The starting design is an antibody Fv modelled against a putative ubiquitin from Trypanosoma, with loops from its heavy and light chains gathered around a target helix and the loop that follows it.

Target sequence: MLLKVKTVSNKVIQITSLTDDNTIAELKGKLEESEGIPGNMIRLVYQGKQLEDEKRLKDYQMSAGATFHMVVALRAGC

Starting design: VH: QVQLVQSGAEVKKPGSSVKVSCKASGGSSTGYTIHWVRQAPGQGLEWIGRIDFEDGETNYNQKFKGRATITADKSTSTAYMELSSLRSEDTAVYYCARGSGYRTTLFQYWGQGTLVTVSS VL: QIQLTQSPSSLSASVGDRVTITCSASSSIILVYWYQQKPGKAPKAWIYYNSNRASGVPSRFSGSGSGTDYTLTISSLQPEDFATYYCQQTYRGKSTFGGGTKVEIK

The two are predicted to dock like this:
Amino acid sequence: MLLKVKTVSNKVIQITSLTDDNTIAELKGKLEESEGIPGNMIRLVYQGKQLEDEKRLKDYQMSAGATFHMVVALRAGC
Amino acid sequence: QVQLVQSGAEVKKPGSSVKVSCKASGGSSTGYTIHWVRQAPGQGLEWIGRIDFEDGETNYNQKFKGRATITADKSTSTAYMELSSLRSEDTAVYYCARGSGYRTTLFQYWGQGTLVTVSS
Amino acid sequence: QIQLTQSPSSLSASVGDRVTITCSASSSIILVYWYQQKPGKAPKAWIYYNSNRASGVPSRFSGSGSGTDYTLTISSLQPEDFATYYCQQTYRGKSTFGGGTKVEIK
């Protein structure tokens, strides 16, 4: 299903290869590969809530076209 | 314990194709990527491409587009790399490698390597 | 596609020396991984996420850097550190390796 991830620089990353059975950790793996950033330092926010790695996309009742916000936890400390 | 076991050495003629297999065992059966890397004698490591085992998504080094085809069989946990139109400079050890969890970009586990020799 | 240039391509040093290997990217990147490879063997993951040692890697190995310039340092070279070291990065689903640095012990 189509997922959209918006970065702090307002870039939109499209992920199309996942289903609602996939975990948030698996979404972060796709983002690590796409953006070259540590997946464990990615925080994903959906509708004001920070998403948990062990949860599945369906646990947040997400549908195709869902938009997430991505924040990298250690960006300032690099 | 993740293990990657590759098919045996091959001797090929120029212009032919080779298909190397990489069977993964142990570890999680979901959310992993298999990379293919080669190393010519006395040379450095060269990334060929990768496949996501969950969704079949691939990416290739531009150098190998049109010649390399990477596939996966989820039922046997086996990835394949096929290289066509072989030349003598394709003589190398071909490795498969895998990350762990969402660390799909770290080549944490490596196969034993498959020597492919291309000679006239 | 991002290129990684390692320097030097080879070096020879004495046991106990401090050794520094550099990896320069053609454009700014965030993550570098390092691998150790001994002759006739597959590479081993050595440093991940710029500075984290893989399991079993001695504390004399450290990684650092940002932007385009990354380093692997061996604080006190040991005979078992004879190997070739590679840097690697991934961006947009494509990985690249540096050309390698061969470390020889005098």
């Amino acid at each position: 299903m189509l997922l959209k991830v918006k970065t702090v620089s307002n870039k939109v990353i499209q992920i199309t290869s996942l289903t609602d059975d996939n975990t948030i950790a698996e979404l972060k793996g796709k983002l690590e590969e796409s953006e070259g950033i540590p997946g464990n330092m990615i925080r994903l926010v959906y509708q004001g809530k920070q998403l948990e790695d062990e949860k599945r996309l369906k646990d947040y009742q997400m549908s195709a076209g869902a938009t997430f916000h991505m924040v990298v936890a250690l960006r300032a400390g690099c | 314990q993740v293990q990657l076991v590759q098919s045996g050495a091959e001797v090929k003629k120029p212009g032919s194709s080779v298909k190397v297999s990489c069977k993964a065992s142990g570890g999680s059966s979901t959310g992993y990527t298999i990379h293919w890397v080669r190393q010519a004698p006395g040379q450095g490591l060269e990334w060929i491409g990768r496949i996501d085992f969950e969704d079949g998504e691939t990416n290739y080094n531009q150098k190998f587009k049109g010649r390399a085809t990477i596939t996966a069989d989820k039922s046997t946990s086996t990835a394949y790399m096929e290289l066509s139109s072989l030349r003598s400079e394709d003589t190398a050890v071909y490795y498969c490698a895998r990350g762990s969890g969402y660390r799909t970009t770290l080549f944490q586990y490596w196969g034993q390597g498959t020597l492919v020799t291309v000679s006239s | 596609q991002i290129q990684l240039t390692q320097s030097p391509s080879s070096l020879s040093a004495s046991v106990g020396d401090r050794v520094t290997i550099t990896c320069s990217a053609s454009s700014s990147i965030i993550l570098v991984y390092w691998y150790q490879q001994k002759p006739g063997k597959a590479p081993k993951a050595w440093i991940y996420y710029n500075s984290n040692r893989a399991s079993g890697v001695p504390s004399r190995f450290s990684g650092s850097g940002s932007g385009t310039d990354y380093t692997l340092t061996i604080s006190s070279l040991q005979p078992e550190d004879f190997a070739t070291y590679y840097c690697q990065q991934t961006y947009r689903g494509k990985s690249t390796f540096g050309g390698g640095t061969k470390v020889e012990i005098k």

Numbering runs sequentially along each chain, not by an antibody scheme. Binder residues are marked heavy or light, and unmarked residues belong to the target.

Heavy D52, D55 and E57 form salt bridges with target K30, while heavy R50 pairs with target E33. Target E32 accepts hydrogen bonds from heavy T105, light Y33 and light Y49. The light chain also covers the end of the helix and the loop from G36 to P38. All structures and outcomes here are computed, not measured, with each change judged by how a structure prediction rates the interface.

## Variant 1

Light Y91 rests against target E35. What does light Y91H do?

Prediction: Predicted affinity decreases sharply. The variant cannot be placed on the target with confidence, so its contacts are unknown. The smaller, more polar histidine may be a poor substitute for tyrosine's packing at the helix end.

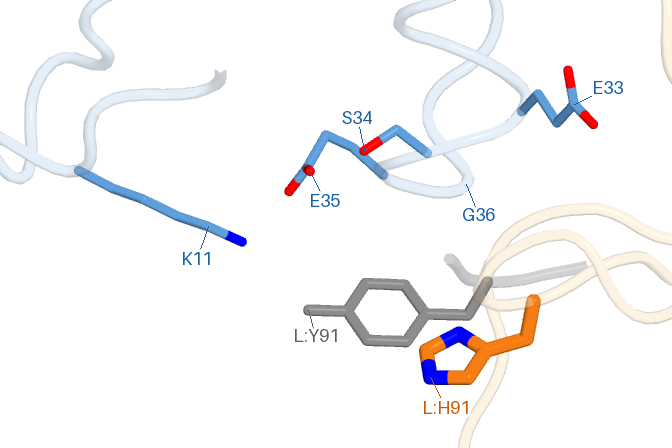
Light Y91H is shown with target K11 and E33 to G36, with the old side chain gray, the new one orange and target residues blue. In every panel, a dashed line is a polar contact in that particular model; the text counts only contacts that most of the models share.

## Variant 2

Heavy T105 hydrogen-bonds to E32 and lies against E32 and E33. Light R92 sits near K11, forms a salt bridge with E35 and bonds backbone to backbone with E33 and S34. How does heavy T105F + light R92P fare?

Prediction: The modelled interaction gets much weaker, and no reliable arrangement emerges. Proline lacks a backbone NH and arginine's charge, while phenylalanine lacks threonine's hydroxyl, so either change could be responsible.

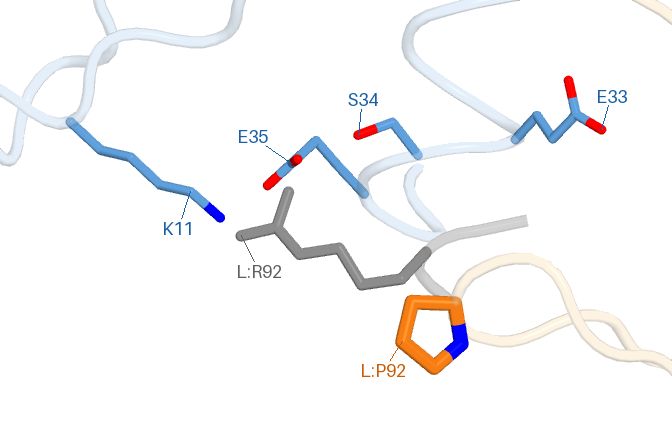
Light R92P is shown with target K11, E33, S34 and E35.

## Variant 3

Heavy G101 has no lasting target contact. Light Y49 hydrogen-bonds to E32 and leans on E32 and P38, and light G93 shares a backbone hydrogen bond with E33. What follows from heavy G101L + light Y49W + light G93K?

Prediction: This variant is predicted to bind better and becomes the current lead. Heavy L101 grazes A25 and E26, and light W49 lies against P38 and N40, without the bond to E32 in this model. Light K93 keeps the backbone bond and adds packing against E33, while light R92 is no longer near the like-charged K11. Larger side chains may bury more surface, though none can be credited alone.

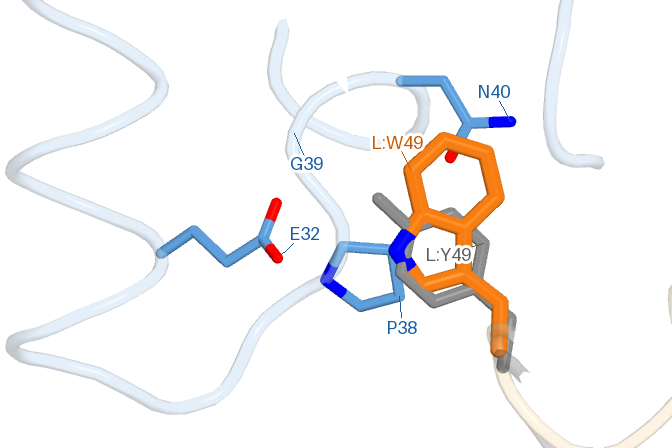
Light Y49W is shown with target E32, P38, G39 and N40.

## Variant 4

Light N52 makes no consistent contact with the target. What is the effect of light N52K?

Prediction: Predicted affinity increases, and the change joins the current lead. Light K52 only brushes N40, which hardly explains the result. Longer-range attraction to this glutamate-rich face is one possibility.

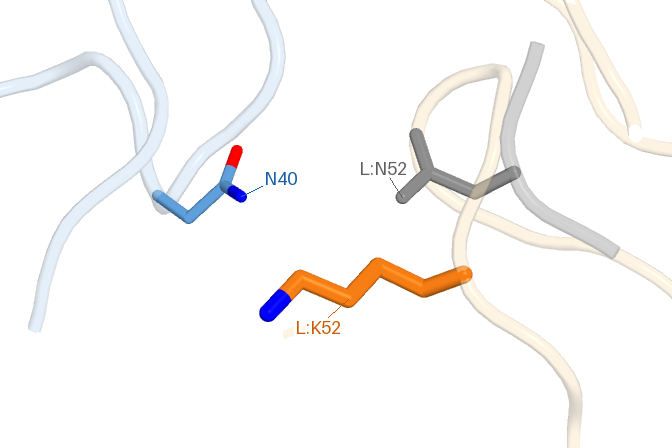
Light N52K is shown with target N40.

## Variant 5

In the current lead, heavy G31 hydrogen-bonds through its backbone to K30, and heavy H35 just reaches E33. What happens with heavy G31Y + heavy H35K?

Prediction: The result is a predicted loss. Heavy Y31 settles against E26 and K30 without the backbone bond, and heavy K35 finds no stable partner. Other contacts of the current lead also vanish: heavy E54 with S17, light I30 with P38, and a hydrogen bond that light W49 makes to E32 in that model. Such scattered losses suggest that the binder shifts on the target.

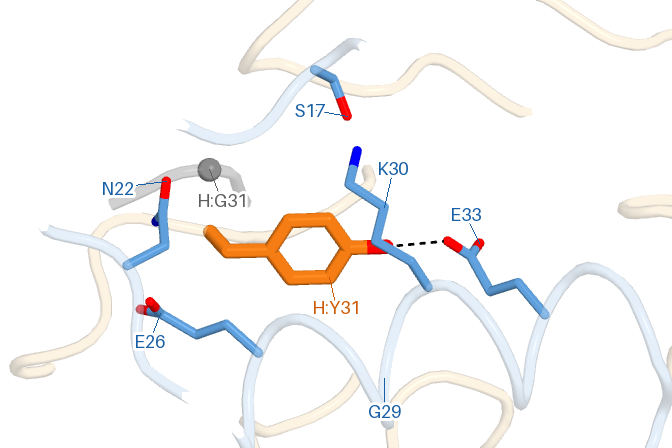
Heavy G31Y is shown with target S17, N22, E26, G29, K30 and E33.

## Variant 6

Heavy Y102 skims target A25 and D53, heavy T105 hydrogen-bonds to E32 and rests on E33, and light L31 fits against E32, G36 and P38. How does heavy Y102K + heavy T105R + light L31A compare?

Prediction: It is predicted to bind far worse, with no trustworthy placement on the target. Alanine probably gives up leucine's packing, and the long cationic side chains may fit poorly, but these effects cannot be separated.

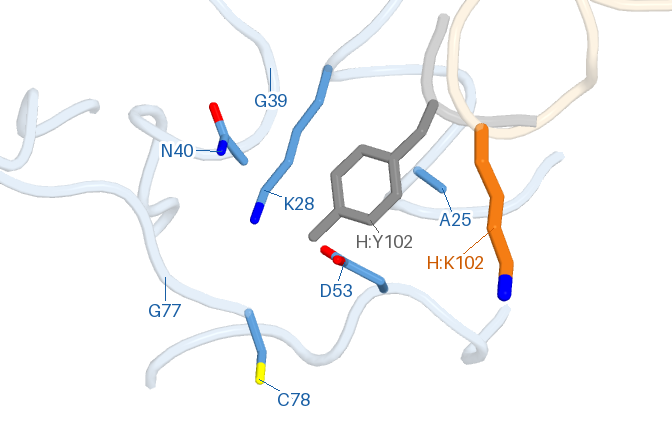
Heavy Y102K, laid onto the earlier design's pose, is shown with target residues including A25, K28, G39, N40 and D53.

## Variant 7

Heavy D52 forms a salt bridge with K30 near the like-charged E33, and heavy L101 grazes A25 and E26. Light W49 hydrogen-bonds to E32 and covers P38, G39 and N40. What does heavy D52A + heavy L101T + light W49L bring?

Prediction: A large predicted loss follows. Heavy A52 scarcely reaches K30, heavy T101 has no regular contact, and light L49 retains only P38. Heavy D55 picks up bonds to S17 and K30, but heavy G31, heavy E54 and light I30 lose contacts, and heavy E54 nears the like-charged E26. Losing both the original salt bridge and the broad aromatic ring is a plausible cause.

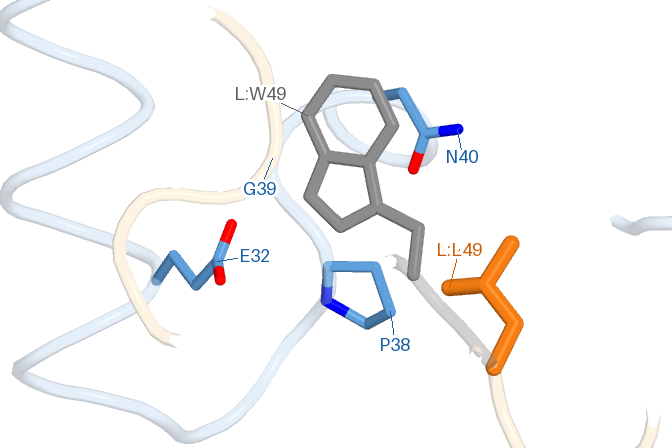
Light W49L is shown with target E32, P38, G39 and N40.

## Variant 8

Heavy R103 makes glancing contact with E32, while heavy T105 hydrogen-bonds to E32 and sits against E33. What comes of heavy R103P + heavy T105P?

Prediction: The modelled interaction gets stronger, and both changes pass into the current lead. Heavy P103 has no persistent target contact. Heavy P105 trades the hydrogen bond for packing across G29, E32 and E33, and light K93 now meets S34. The prolines may hold the loop in a shape that suits the helix, where G29, having no side chain, leaves room for a compact ring. Their separate contributions are unknown.

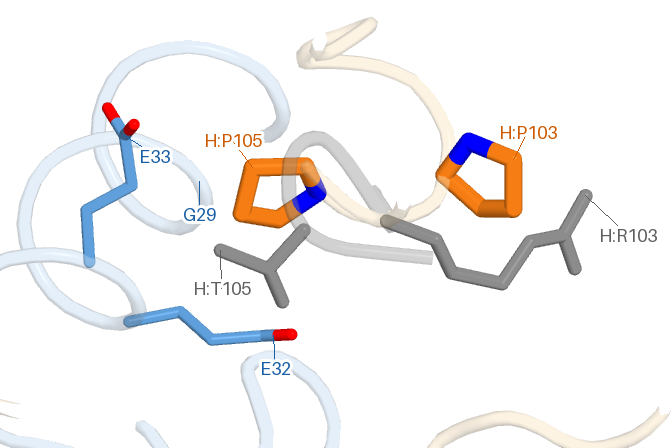
Heavy R103P + heavy T105P is shown with target G29, E32 and E33.

## Variant 9

In the current lead, heavy D55 hydrogen-bonds to T16 and lies along T16 and S17, while heavy T104 hydrogen-bonds to E32. How does heavy D55T + heavy T104A fare?

Prediction: Predicted affinity decreases. Heavy T55 keeps the packing and heavy A104 meets G29, but both hydrogen bonds disappear. Heavy P105 slips off G29 and E32, and light K93 off S34. Heavy Y102 gains contacts with K28 and G39, apparently too little to compensate.

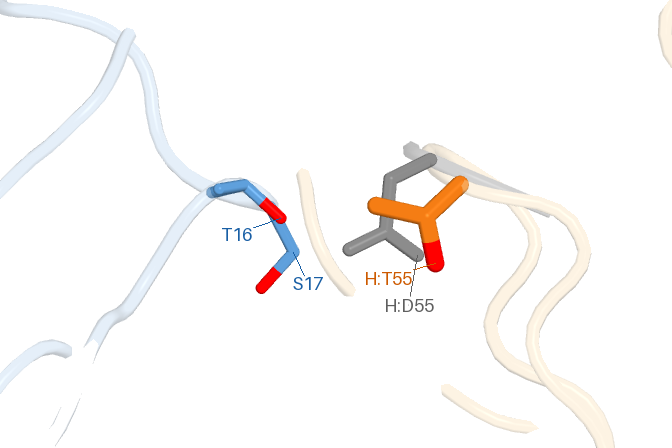
Heavy D55T is shown with target T16 and S17.

## Variant 10

Heavy R50 forms a salt bridge with E33 but sits close to the positive K30. Light Y33 hydrogen-bonds to E32. What is the effect of heavy R50L + light Y33F?

Prediction: The variant is predicted to bind much worse. Heavy L50 no longer engages the target, light F33 only brushes E32, and light K93 leaves S34. Depriving the neighbouring glutamates of these polar partners probably outweighs any relief from repulsion by K30.

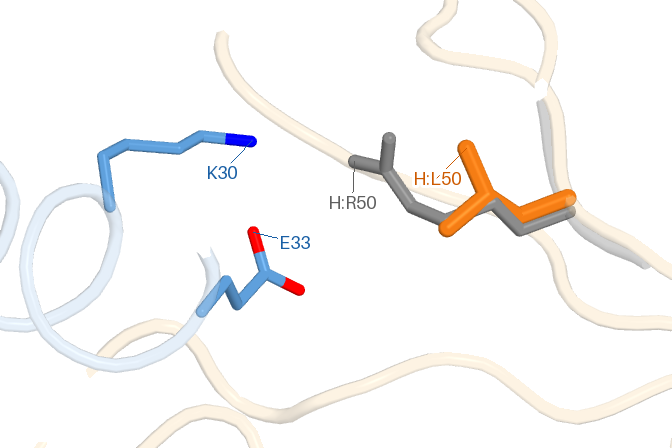
Heavy R50L is shown with target K30 and E33.

## Variant 11

Heavy T33 lightly contacts target K30 and E33. What does heavy T33V do?

Prediction: Predicted affinity is essentially unchanged, and the current lead keeps its threonine. Valine has a similar shape and makes the same faint contacts, suggesting that the hydroxyl matters little here.

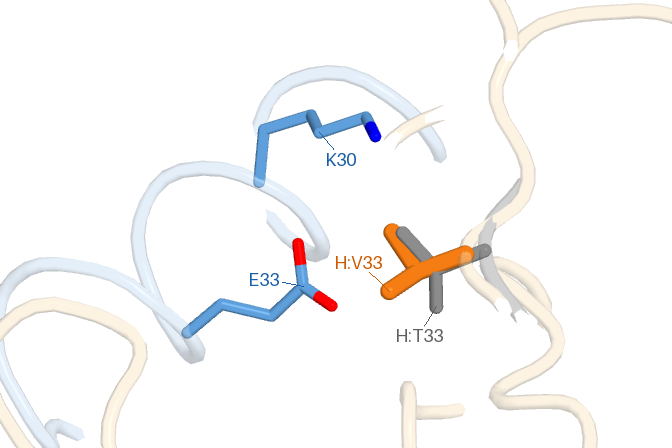
Heavy T33V is shown with target K30 and E33.

## Variant 12

Light L31 lies against E32, G36 and P38. What happens with light L31Y?

Prediction: The modelled interaction gets far weaker. Light Y31 keeps those contacts, reaches I37 and hydrogen-bonds to E32. Light I30 also gains I37, while heavy P105 loses G29. The contacts do not account for so large a drop, although the bigger ring may nudge the heavy chain loop away from the helix.

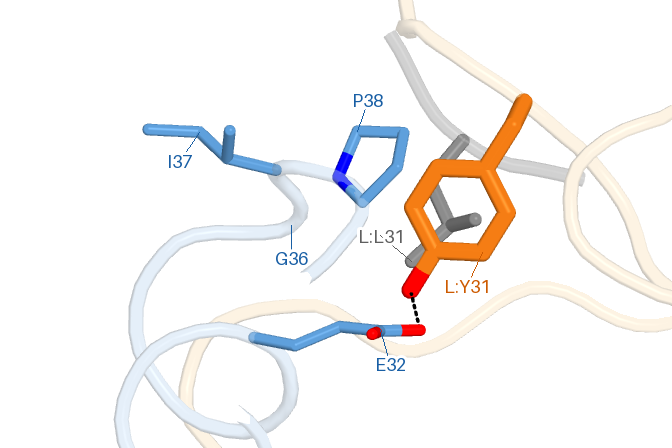
Light L31Y is shown with target E32, G36, I37 and P38.

## Variant 13

The backbone of heavy G31 hydrogen-bonds to K30, and light W49 bonds to E32 while spanning P38 to N40. How does heavy G31Q + light W49R compare?

Prediction: Predicted affinity decreases steeply. Heavy Q31 bonds to the backbone of S17 instead, and light R49 forms a salt bridge with E32 but abandons P38 to N40. Light I30 and light L31 gain I37, and heavy P105 loses G29. The new polar links seem unable to replace the aromatic packing, the bond to K30, or both.

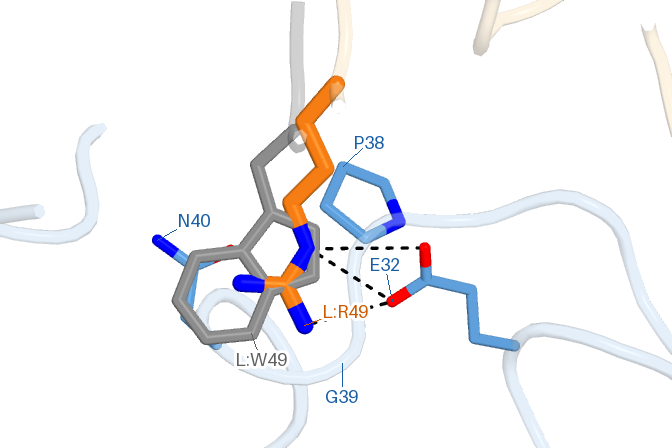
Light W49R is shown with target E32, P38, G39 and N40.

## Variant 14

Heavy D55 hydrogen-bonds to T16 and rests on T16 and S17, and heavy T104 hydrogen-bonds to E32. What follows from heavy D55Q + heavy T104R?

Prediction: The pair brings a predicted loss. Heavy Q55 keeps only its packing against T16, heavy R104 merely grazes E32, and light K93 loses S34. As in variant 9, both hydrogen bonds are gone, which suggests that the original short polar side chains have the geometry these sites need.

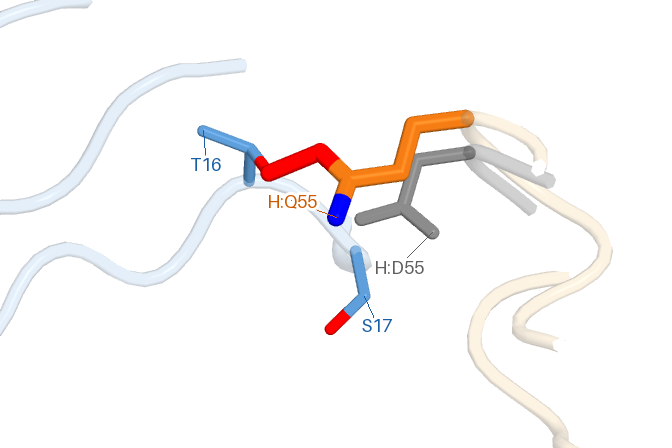
Heavy D55Q is shown with target T16 and S17.

## Variant 15

Heavy P105 sits against G29, E32 and E33. What is the effect of heavy P105R?

Prediction: This variant is predicted to bind worse. Heavy R105 still meets G29 and makes a backbone hydrogen bond to E32, but it stops packing against the glutamates and approaches the positive K30. Repulsion, lost packing and a looser loop could all contribute.

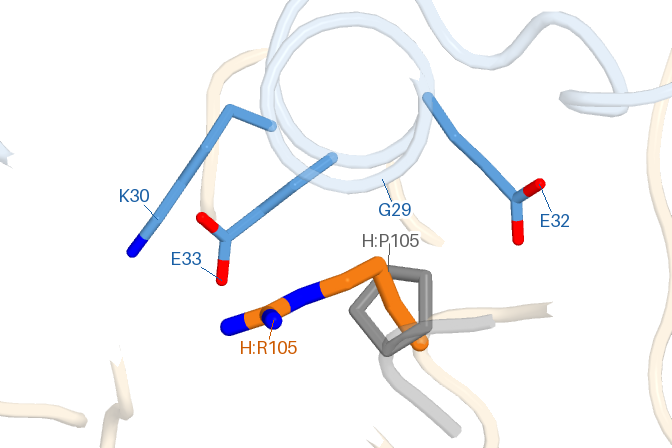
Heavy P105R is shown with target G29, K30, E32 and E33.

## The resulting design

The best design is variant 8, which carries heavy G101L + heavy R103P + heavy T105P + light Y49W + light N52K + light G93K. It is predicted to bind far better than the starting design, with moderate confidence in the modelled interface.

Final design: VH: QVQLVQSGAEVKKPGSSVKVSCKASGGSSTGYTIHWVRQAPGQGLEWIGRIDFEDGETNYNQKFKGRATITADKSTSTAYMELSSLRSEDTAVYYCARGSLYPTPLFQYWGQGTLVTVSS VL: QIQLTQSPSSLSASVGDRVTITCSASSSIILVYWYQQKPGKAPKAWIYWNSKRASGVPSRFSGSGSGTDYTLTISSLQPEDFATYYCQQTYRKKSTFGGGTKVEIK

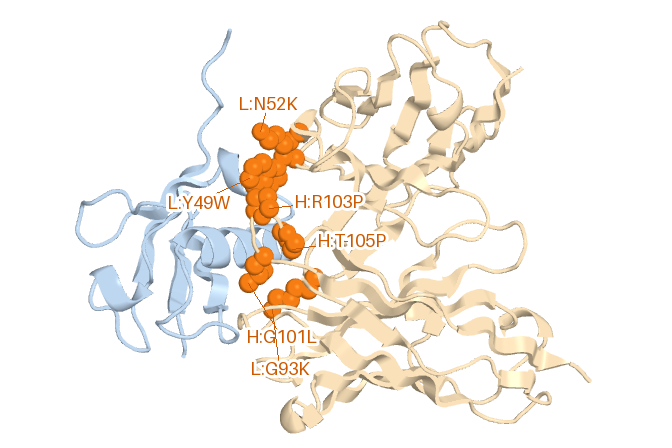
The whole final complex is shown with the target pale blue, the binder pale orange and the side chains that differ from the start as orange spheres.

## What this target wants

The predictions favor well-placed polar partners along the charged helix. Target K30 takes the acidic heavy D52 and the backbone of heavy G31, and E33 takes the basic heavy R50. Target E32 takes hydrogen bond donors at heavy T104, light Y33 and light W49. Off the helix, the short heavy D55 bonds to T16. Most of these positions are changed only in combination, so their individual weights are uncertain.

Around these bonds, the predictions favor close shape matching: proline at heavy 103 and 105, leucine at heavy 101 against E26 and K30, a broad aromatic at light 49 over P38 to N40, and light R92 and K93 bonded to the backbone at the helix end. Single changes support leucine over tyrosine at light 31, tyrosine over histidine at light 91, and lysine over asparagine at light 52. Heavy 33 accepts threonine or valine.

The predictions argue against stripping polar partners from the helix, adding bulk at heavy 31 or light 31, and assuming that positive charge suits every site near a glutamate. Every variant with arginine at heavy 104, heavy 105 or light 49 is a predicted loss.